# Shaping a nanobody against an F420-dependent oxidoreductase

The starting design is a nanobody (VHH) that sits against a largely helical face of its target, a TIGR03667 family PPOX class F420-dependent oxidoreductase. All structures and binding effects here are computed rather than measured, so they may be mistaken.

Target: MLPDLETPFGARVRERLGTERIIWFSTVGADGTPQPNPVWFLWHEDSVLIYNLLHAKRLAHIEARPRVSLHFNSTQGGGDVVVFTGTARRLEGHPRPHEMPEYLAKYGEDMKRVSGDEPAFGARYPVAVRIGIEGVRGF

Starting nanobody: QLQLVESGGGLVQAGGSLRLSCTASGSAFFMGWFRQGPGKEREFVAYILVGDGKTYYADSVKGRFTISRDNAKNTLYLQMNSLKSEDTAVYYCAAVRIRRGIYYRVWGKGTRVTVSS

Computed backbone of the complex, before any changes:
Amino acid sequence: MLPDLETPFGARVRERLGTERIIWFSTVGADGTPQPNPVWFLWHEDSVLIYNLLHAKRLAHIEARPRVSLHFNSTQGGGDVVVFTGTARRLEGHPRPHEMPEYLAKYGEDMKRVSGDEPAFGARYPVAVRIGIEGVRGF
Amino acid sequence: QLQLVESGGGLVQAGGSLRLSCTASGSAFFMGWFRQGPGKEREFVAYILVGDGKTYYADSVKGRFTISRDNAKNTLYLQMNSLKSEDTAVYYCAAVRIRRGIYYRVWGKGTRVTVSS
Repeated sequence: MLPDLETPFGARVRERLGTERIIWFSTVGADGTPQPNPVWFLWHEDSVLIYNLLHAKRLAHIEARPRVSLHFNSTQGGGDVVVFTGTARRLEGHPRPHEMPEYLAKYGEDMKRVSGDEPAFGARYPVAVRIGIEGVRGF
Repeated sequence: QLQLVESGGGLVQAGGSLRLSCTASGSAFFMGWFRQGPGKEREFVAYILVGDGKTYYADSVKGRFTISRDNAKNTLYLQMNSLKSEDTAVYYCAAVRIRRGIYYRVWGKGTRVTVSS
């Protein structure tokens, strides 16, 4: 659940969910080491939606250890900090990136750039993961 | 506040044609068509990208339906040819907007298409 929109921090968090194009997704593998990776994301249905390569290692990480963190880049000096904690799960039967209107609206041009066209991107990144947000901190 | 108004639905015999329209009251990132048949979940039909005009279709309608957009009128069209009984549905125009950092989908009220044999 996002912080209260009426606070300056809450308002800033909601703004960044719309304007930011990448978020760092940290998962934990069998050896206990946190593995941060930058990913595209969509804020949708009060959660973070991320699409993944079919065999991404993070999928096995979240099956075994579903508690994860997400964070945006800070400023150069370490300000404007937003860190989320939550629980990740793989979705079955979820629309692919090019069939998800909100995702297509946010990333359609980027999908064309990296994969040639949107359906090609959807074929490469078919696995949807939803992260339910349980905490948000920052300044 | 984005408003989407569909028109053009009606009763048509199998093999016939119908053209749906959707007029938007303002700008949107995405525009497309979905449909919901009796007792079924709402499903994707077609969309058109605003920038380059590229179109995408559900497999069930490829070759029979054509989506287009008139940018000057802010109107989305769906030309439906070779209609089949399984095309019977309420057809919804959809668009995407952003508010307070959230991308969200806006639906029209829908227009009914009935294909009789």

Numbering is sequential along each chain, not by an antibody scheme. Binder F29 and F30 in CDR1, framework F34, Y47 at the start of CDR2 and V96 in CDR3 cover a helical patch formed by target P101, L104 and A105. In CDR3, I102 meets target W43, Y103 lies between target L42 and that helix, and R105 forms a salt bridge with target E102.

Mutations are always in the binder. Each variant is built from and compared with the reference, the best design so far.

## 1. How does F30L/D52N/Y56E fare?

Result: Predicted affinity falls sharply. Binder F30 rests on target P101 and L104, while in CDR2, D52 pairs with target K112 and Y56 touches target P119. The variant removes both rings and the salt-bridging charge, but cannot be placed reliably, so its contacts are unknown.

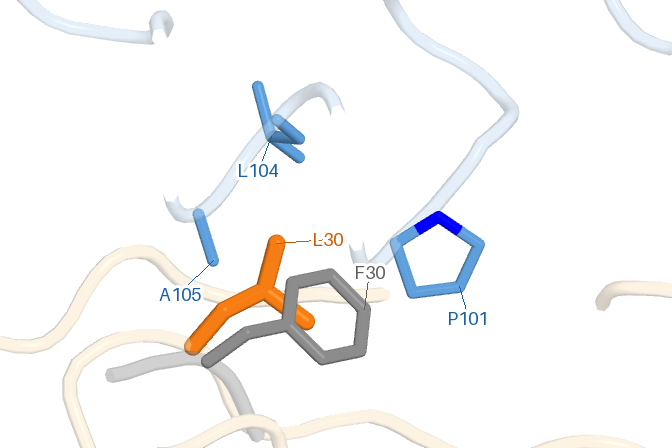
F30L laid onto the earlier pose, with the old side chain gray, the new one orange and target P101, L104 and A105 blue. Only one of the repeated predictions is pictured each time, with dashes for its possible hydrogen bonds; the text counts only contacts that most of the models share.

## 2. What does Y47I/Y56G/I98L/R105K do?

Result: It ranks far lower, with no dependable binding arrangement. It strips the tyrosine rings from target L104 and P119, changes the salt-bridge partner of target E102 and reshapes a CDR3 residue grazing target G18. No single mutation can be blamed.

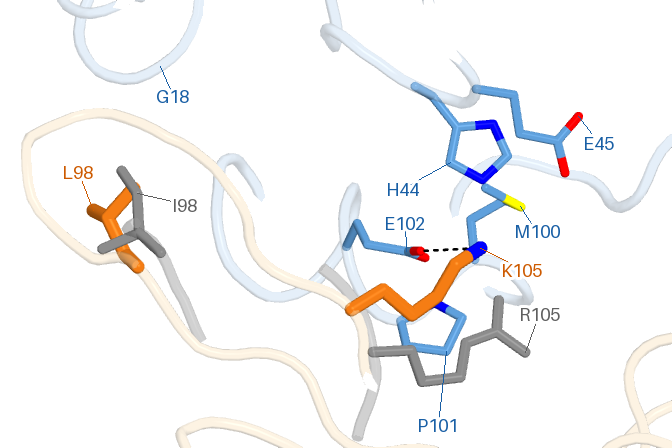
R105K and I98L, with target G18, P101 and E102.

## 3. What follows from Y56K/V96K/R100Q?

Result: This set is predicted to be strongly deleterious, and its placement is uncertain. Binder V96 nestles against target P101, E102 and A105, where a long, charged lysine may fit poorly. The residues touching target P119 and L5 change too.

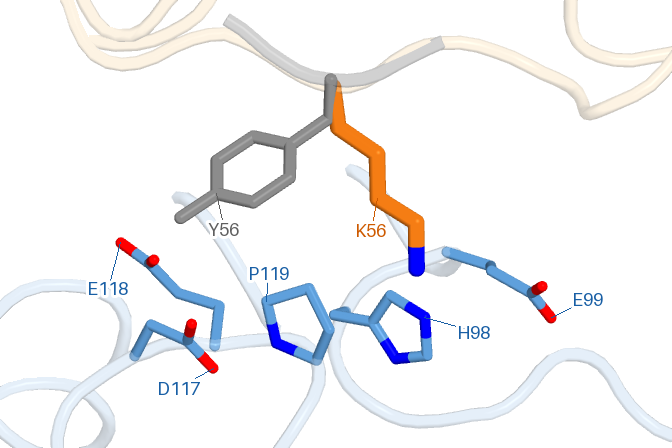
Y56K laid onto the earlier pose, near target E118 and P119.

## 4. What about F30L alone?

Result: Predicted affinity rises greatly, and this becomes the reference. Leucine touches target P101 and L104 just as phenylalanine does. Binder F44 and Y47 gain contact with target E99, Y47 hydrogen-bonding to its backbone, while binder D52, Y56 and R100 lose their links to target K112, P119 and L5.

The smaller hydrophobic side chain may let the framework settle closer. Variant 1's poor ranking therefore points to D52N, Y56E or both.

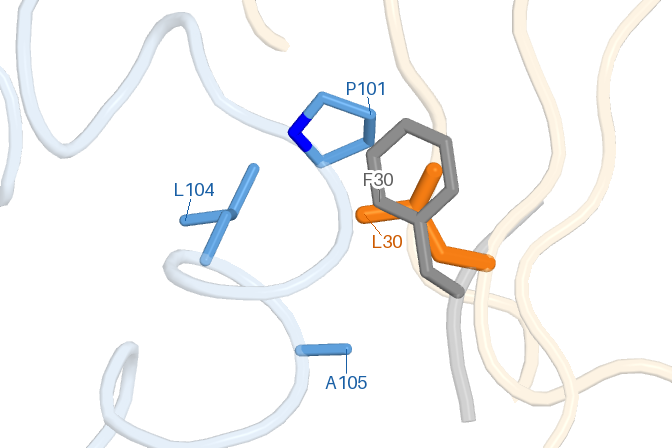
F30L beside target P101, L104 and A105.

## 5. Where does L30D/Y56F/Y103H rank?

Result: It ranks far lower and finds no convincing pose. Aspartate brings charge to the nonpolar site at target P101 and L104, and phenylalanine lacks the hydroxyl of binder Y56, which now hydrogen-bonds to target E118. Histidine offers a smaller ring to target E102, A105 and K106. Any of these could contribute.

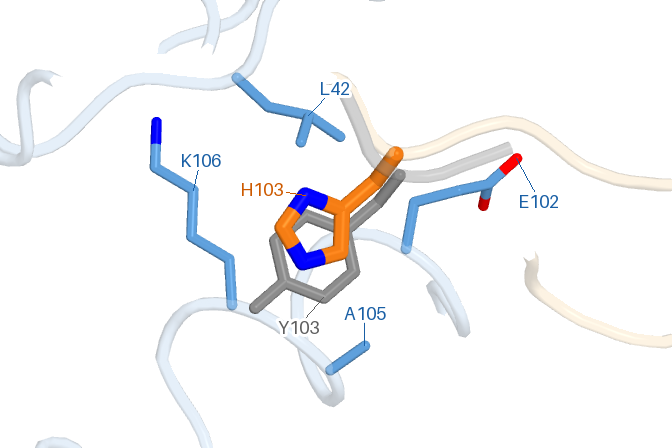
Y103H among target L42, E102, A105 and K106.

## 6. What is the effect of F29Y?

Result: The mutation is expected to hurt. Binder F29 leans on target A105, whereas tyrosine only brushes it. A hydroxyl probably has little to offer beside alanine's methyl group.

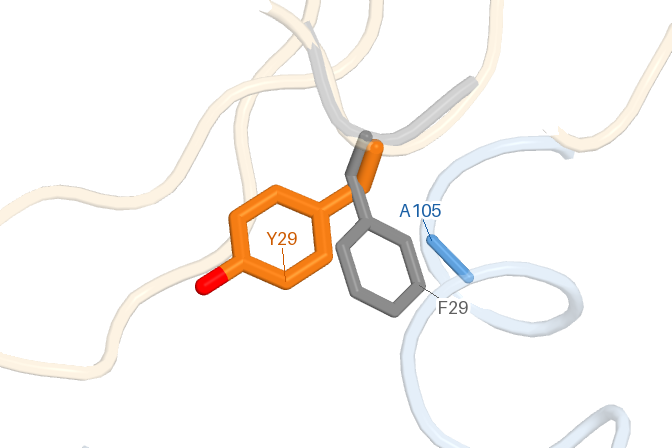
F29Y next to target A105.

## 7. How does Y47L/Y56H/Y103L compare?

Result: It is predicted to diminish binding greatly. Both leucines keep the neighbours of the tyrosines they replace, but binder position 47 loses its hydrogen bond to the backbone of target E99. Binder H56 trades target L104 for H98 and P119 and makes no hydrogen bond to target E118. Added packing elsewhere apparently cannot make up for the lost bonds and aromatic surface.

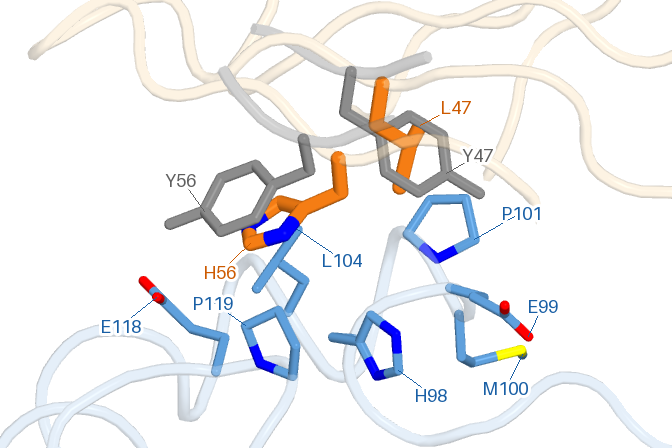
Y47L and Y56H, with target E99, L104, E118 and P119.

## 8. What happens with L30W/V96L/I102R?

Result: Predicted affinity drops steeply, leaving no trustworthy pose. Binder L30 and V96 both press against target P101, so enlarging them together may crowd the helix. The effect of replacing binder I102, beside target L17, G18 and W43, cannot be separated out.

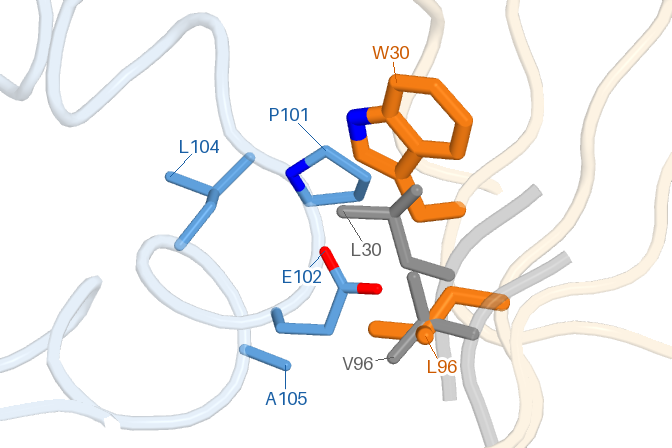
V96L and L30W, with target P101, E102, L104 and A105.

## 9. What does Y47L/G101I/Y103W bring?

Result: The combination is expected to hurt badly, and its contacts are unresolved. It removes the side chain that hydrogen-bonds to target E99 and enlarges the ring against target A105 and K106. It also replaces a CDR3 glycine skimming target G18, which may restrict the loop.

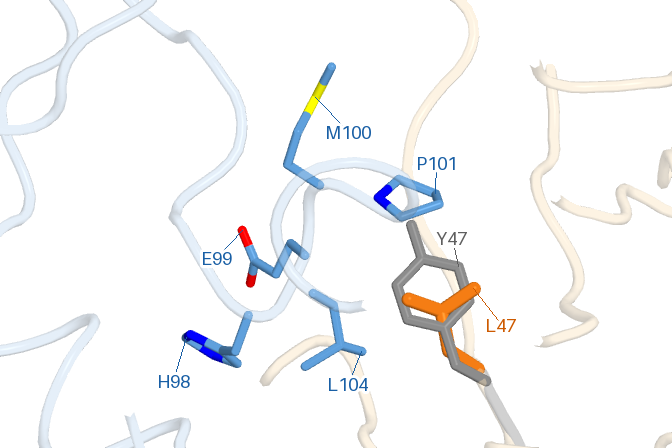
Y47L near target E99, P101 and L104.

## 10. How does L30P/K54R/I102V turn out?

Result: It ranks far below the reference, without a reliable fit. Arginine retains the charge that pairs CDR2's K54 with target E118, and valine shortens the side chain at target W43. Proline could distort CDR1 at the helical patch, although this variant does not isolate it.

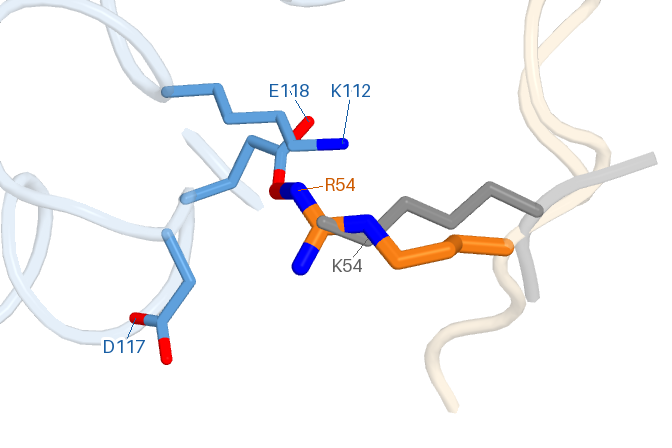
K54R near target K112, D117 and E118.

## 11. What comes of G101P/Y103I/Y104F?

Result: These CDR3 mutations are predicted to be highly deleterious, and no clear pose emerges. Binder Y104 hardly reaches target E102, so the likelier causes are a stiffened loop near target G18 or the loss of binder Y103's ring along the helix.

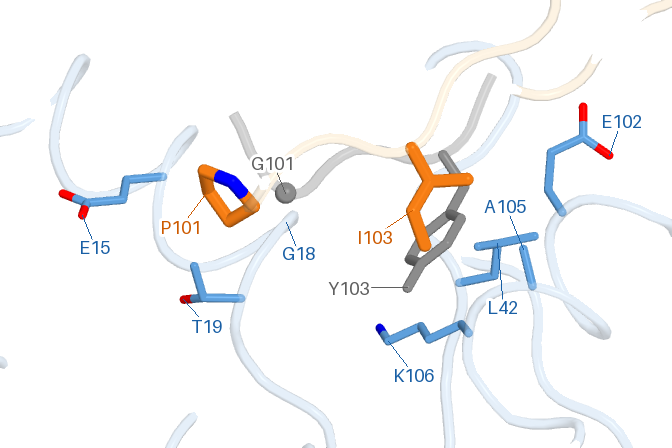
Y103I and G101P, with target G18, L42, E102, A105 and K106.

## 12. What does the isomer swap L30I do?

Result: Predicted affinity falls. Isoleucine keeps leucine's contacts with target P101 and L104 and adds A105, so the contacts do not explain the loss. Branching closer to the backbone may suit this site less well.

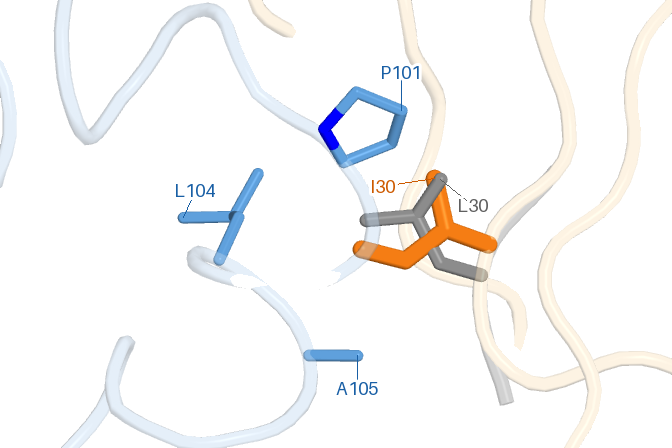
L30I beside target P101, L104 and A105.

## 13. Where does L49I/K54S/Y104T/R105A land?

Result: It ranks higher, and all four mutations enter the reference. Binder A105 stays against target P101 and E102 without arginine's salt bridge. K54S gives up a bridge to target E118 but also removes a like charge near target K112. Before and after, binder position 49 has no lasting contact and position 104 only grazes target E102.

The nanobody shifts: its L30 moves from target P101 to A105, its F34 gains target E99 and L104, and its Y47 loses the hydrogen bond to target E99. The benefit may come from this reseating or from reduced repulsion.

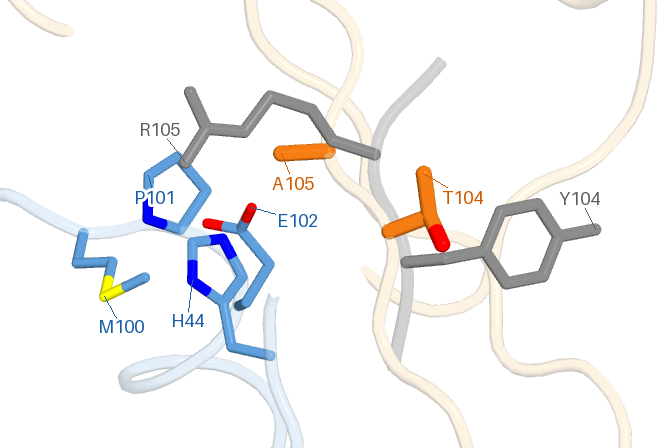
R105A and Y104T near target P101 and E102.

## 14. What is the effect of R97K/R100D/I102R?

Result: The trio is predicted to boost binding and is carried forward. Binder R102 keeps isoleucine's contact with target W43 and adds a salt bridge to target D46. Binder D100 settles against target L5 and R14, where arginine only skims R14 and G18, while binder position 97 still makes no steady contact.

Elsewhere, binder Y103 gains a hydrogen bond to the backbone of target G18 and binder D59 pairs with target K112, though binder Y47 loses a hydrogen bond to target E118. Better charge matching along CDR3 is a plausible explanation.

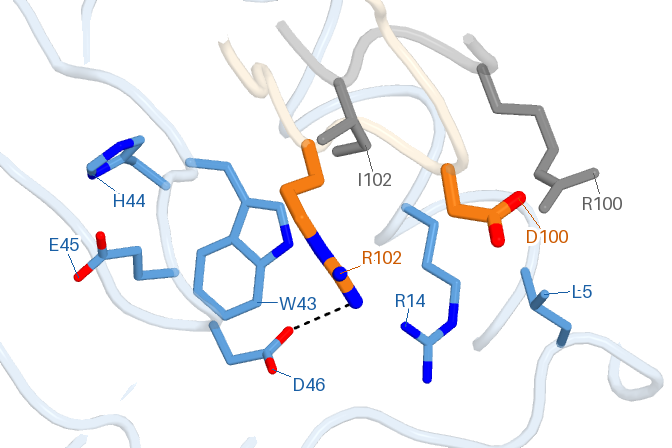
I102R and R100D, with target L5, R14, W43 and D46.

## 15. How does R102V fare?

Result: It is predicted to diminish binding. Valine scarcely reaches target W43 and cannot pair with target D46. Binder Y103 also loses its hydrogen bonds to target G18 and W43, and binder D59 its bridge to target K112. Arginine's reach and charge appear to steady this pose.

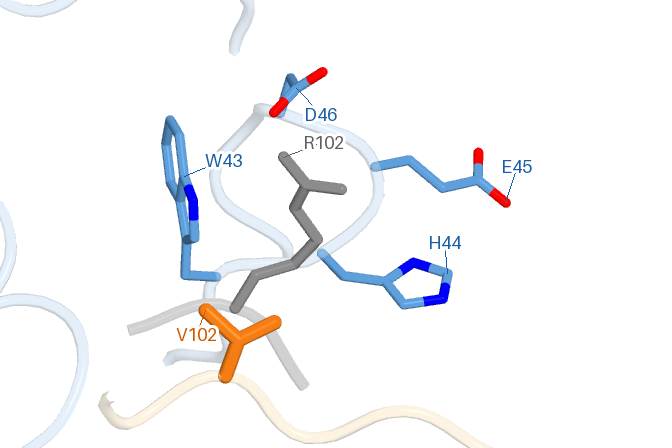
R102V near target W43 and D46.

## 16. What happens with A94F?

Result: The mutation is predicted to be neutral and is not kept. Either side chain, at the base of CDR3, touches target P101. Binder Y56 gains contacts with target G108 and K112, while binder F29, L30 and F44 let go of target A105, L104 and E118, so the changes may cancel.

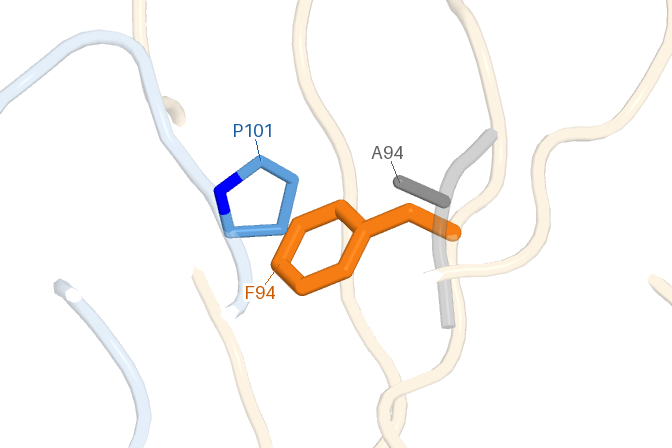
A94F beside target P101.

## The final design and what this target wants

Variant 14 is the best overall and ranks far above the start, with a confidently predicted interface. It carries F30L/L49I/K54S/R97K/R100D/I102R/Y104T/R105A.

Final nanobody: QLQLVESGGGLVQAGGSLRLSCTASGSAFLMGWFRQGPGKEREFVAYIIVGDGSTYYADSVKGRFTISRDNAKNTLYLQMNSLKSEDTAVYYCAAVKIRDGRYTAVWGKGTRVTVSS

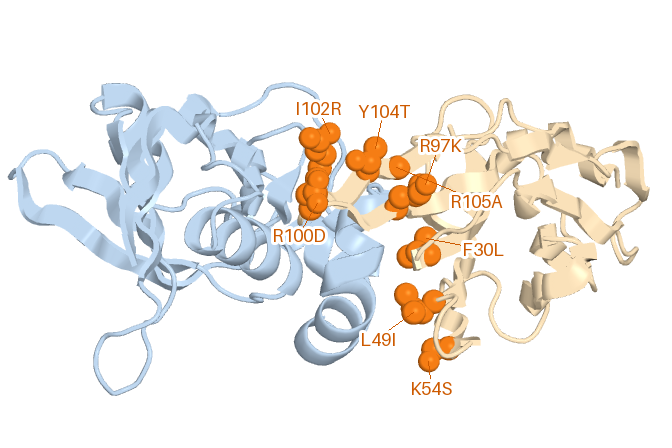
The final complex, with the target pale blue, the binder pale orange and side chains that differ from the start as orange spheres.

The predictions favor a well-fitted nonpolar cover for target P101, L104 and A105, centred on binder F29, L30, F34, Y47 and V96. Shape matters: at binder position 30, leucine outranks both phenylalanine and isoleucine, and at 29 phenylalanine outranks tyrosine. Extra bulk at 94 brings no gain.

Along CDR3, they favor a long, positive side chain at 102 to reach target W43 and D46. Tyrosine at 103 lies on the helix and hydrogen-bonds to the backbones of target G18 and W43. Aspartate at binder position 100, near target R14, and small residues at binder positions 54, 104 and 105 are supported only as parts of combinations.

The predictions argue against charge, proline or great bulk at binder position 30, larger residues at 96, and replacing binder Y47, Y56, G101 or Y103. These cautions come mostly from variants with several mutations, so each is less certain than the single-mutation comparisons.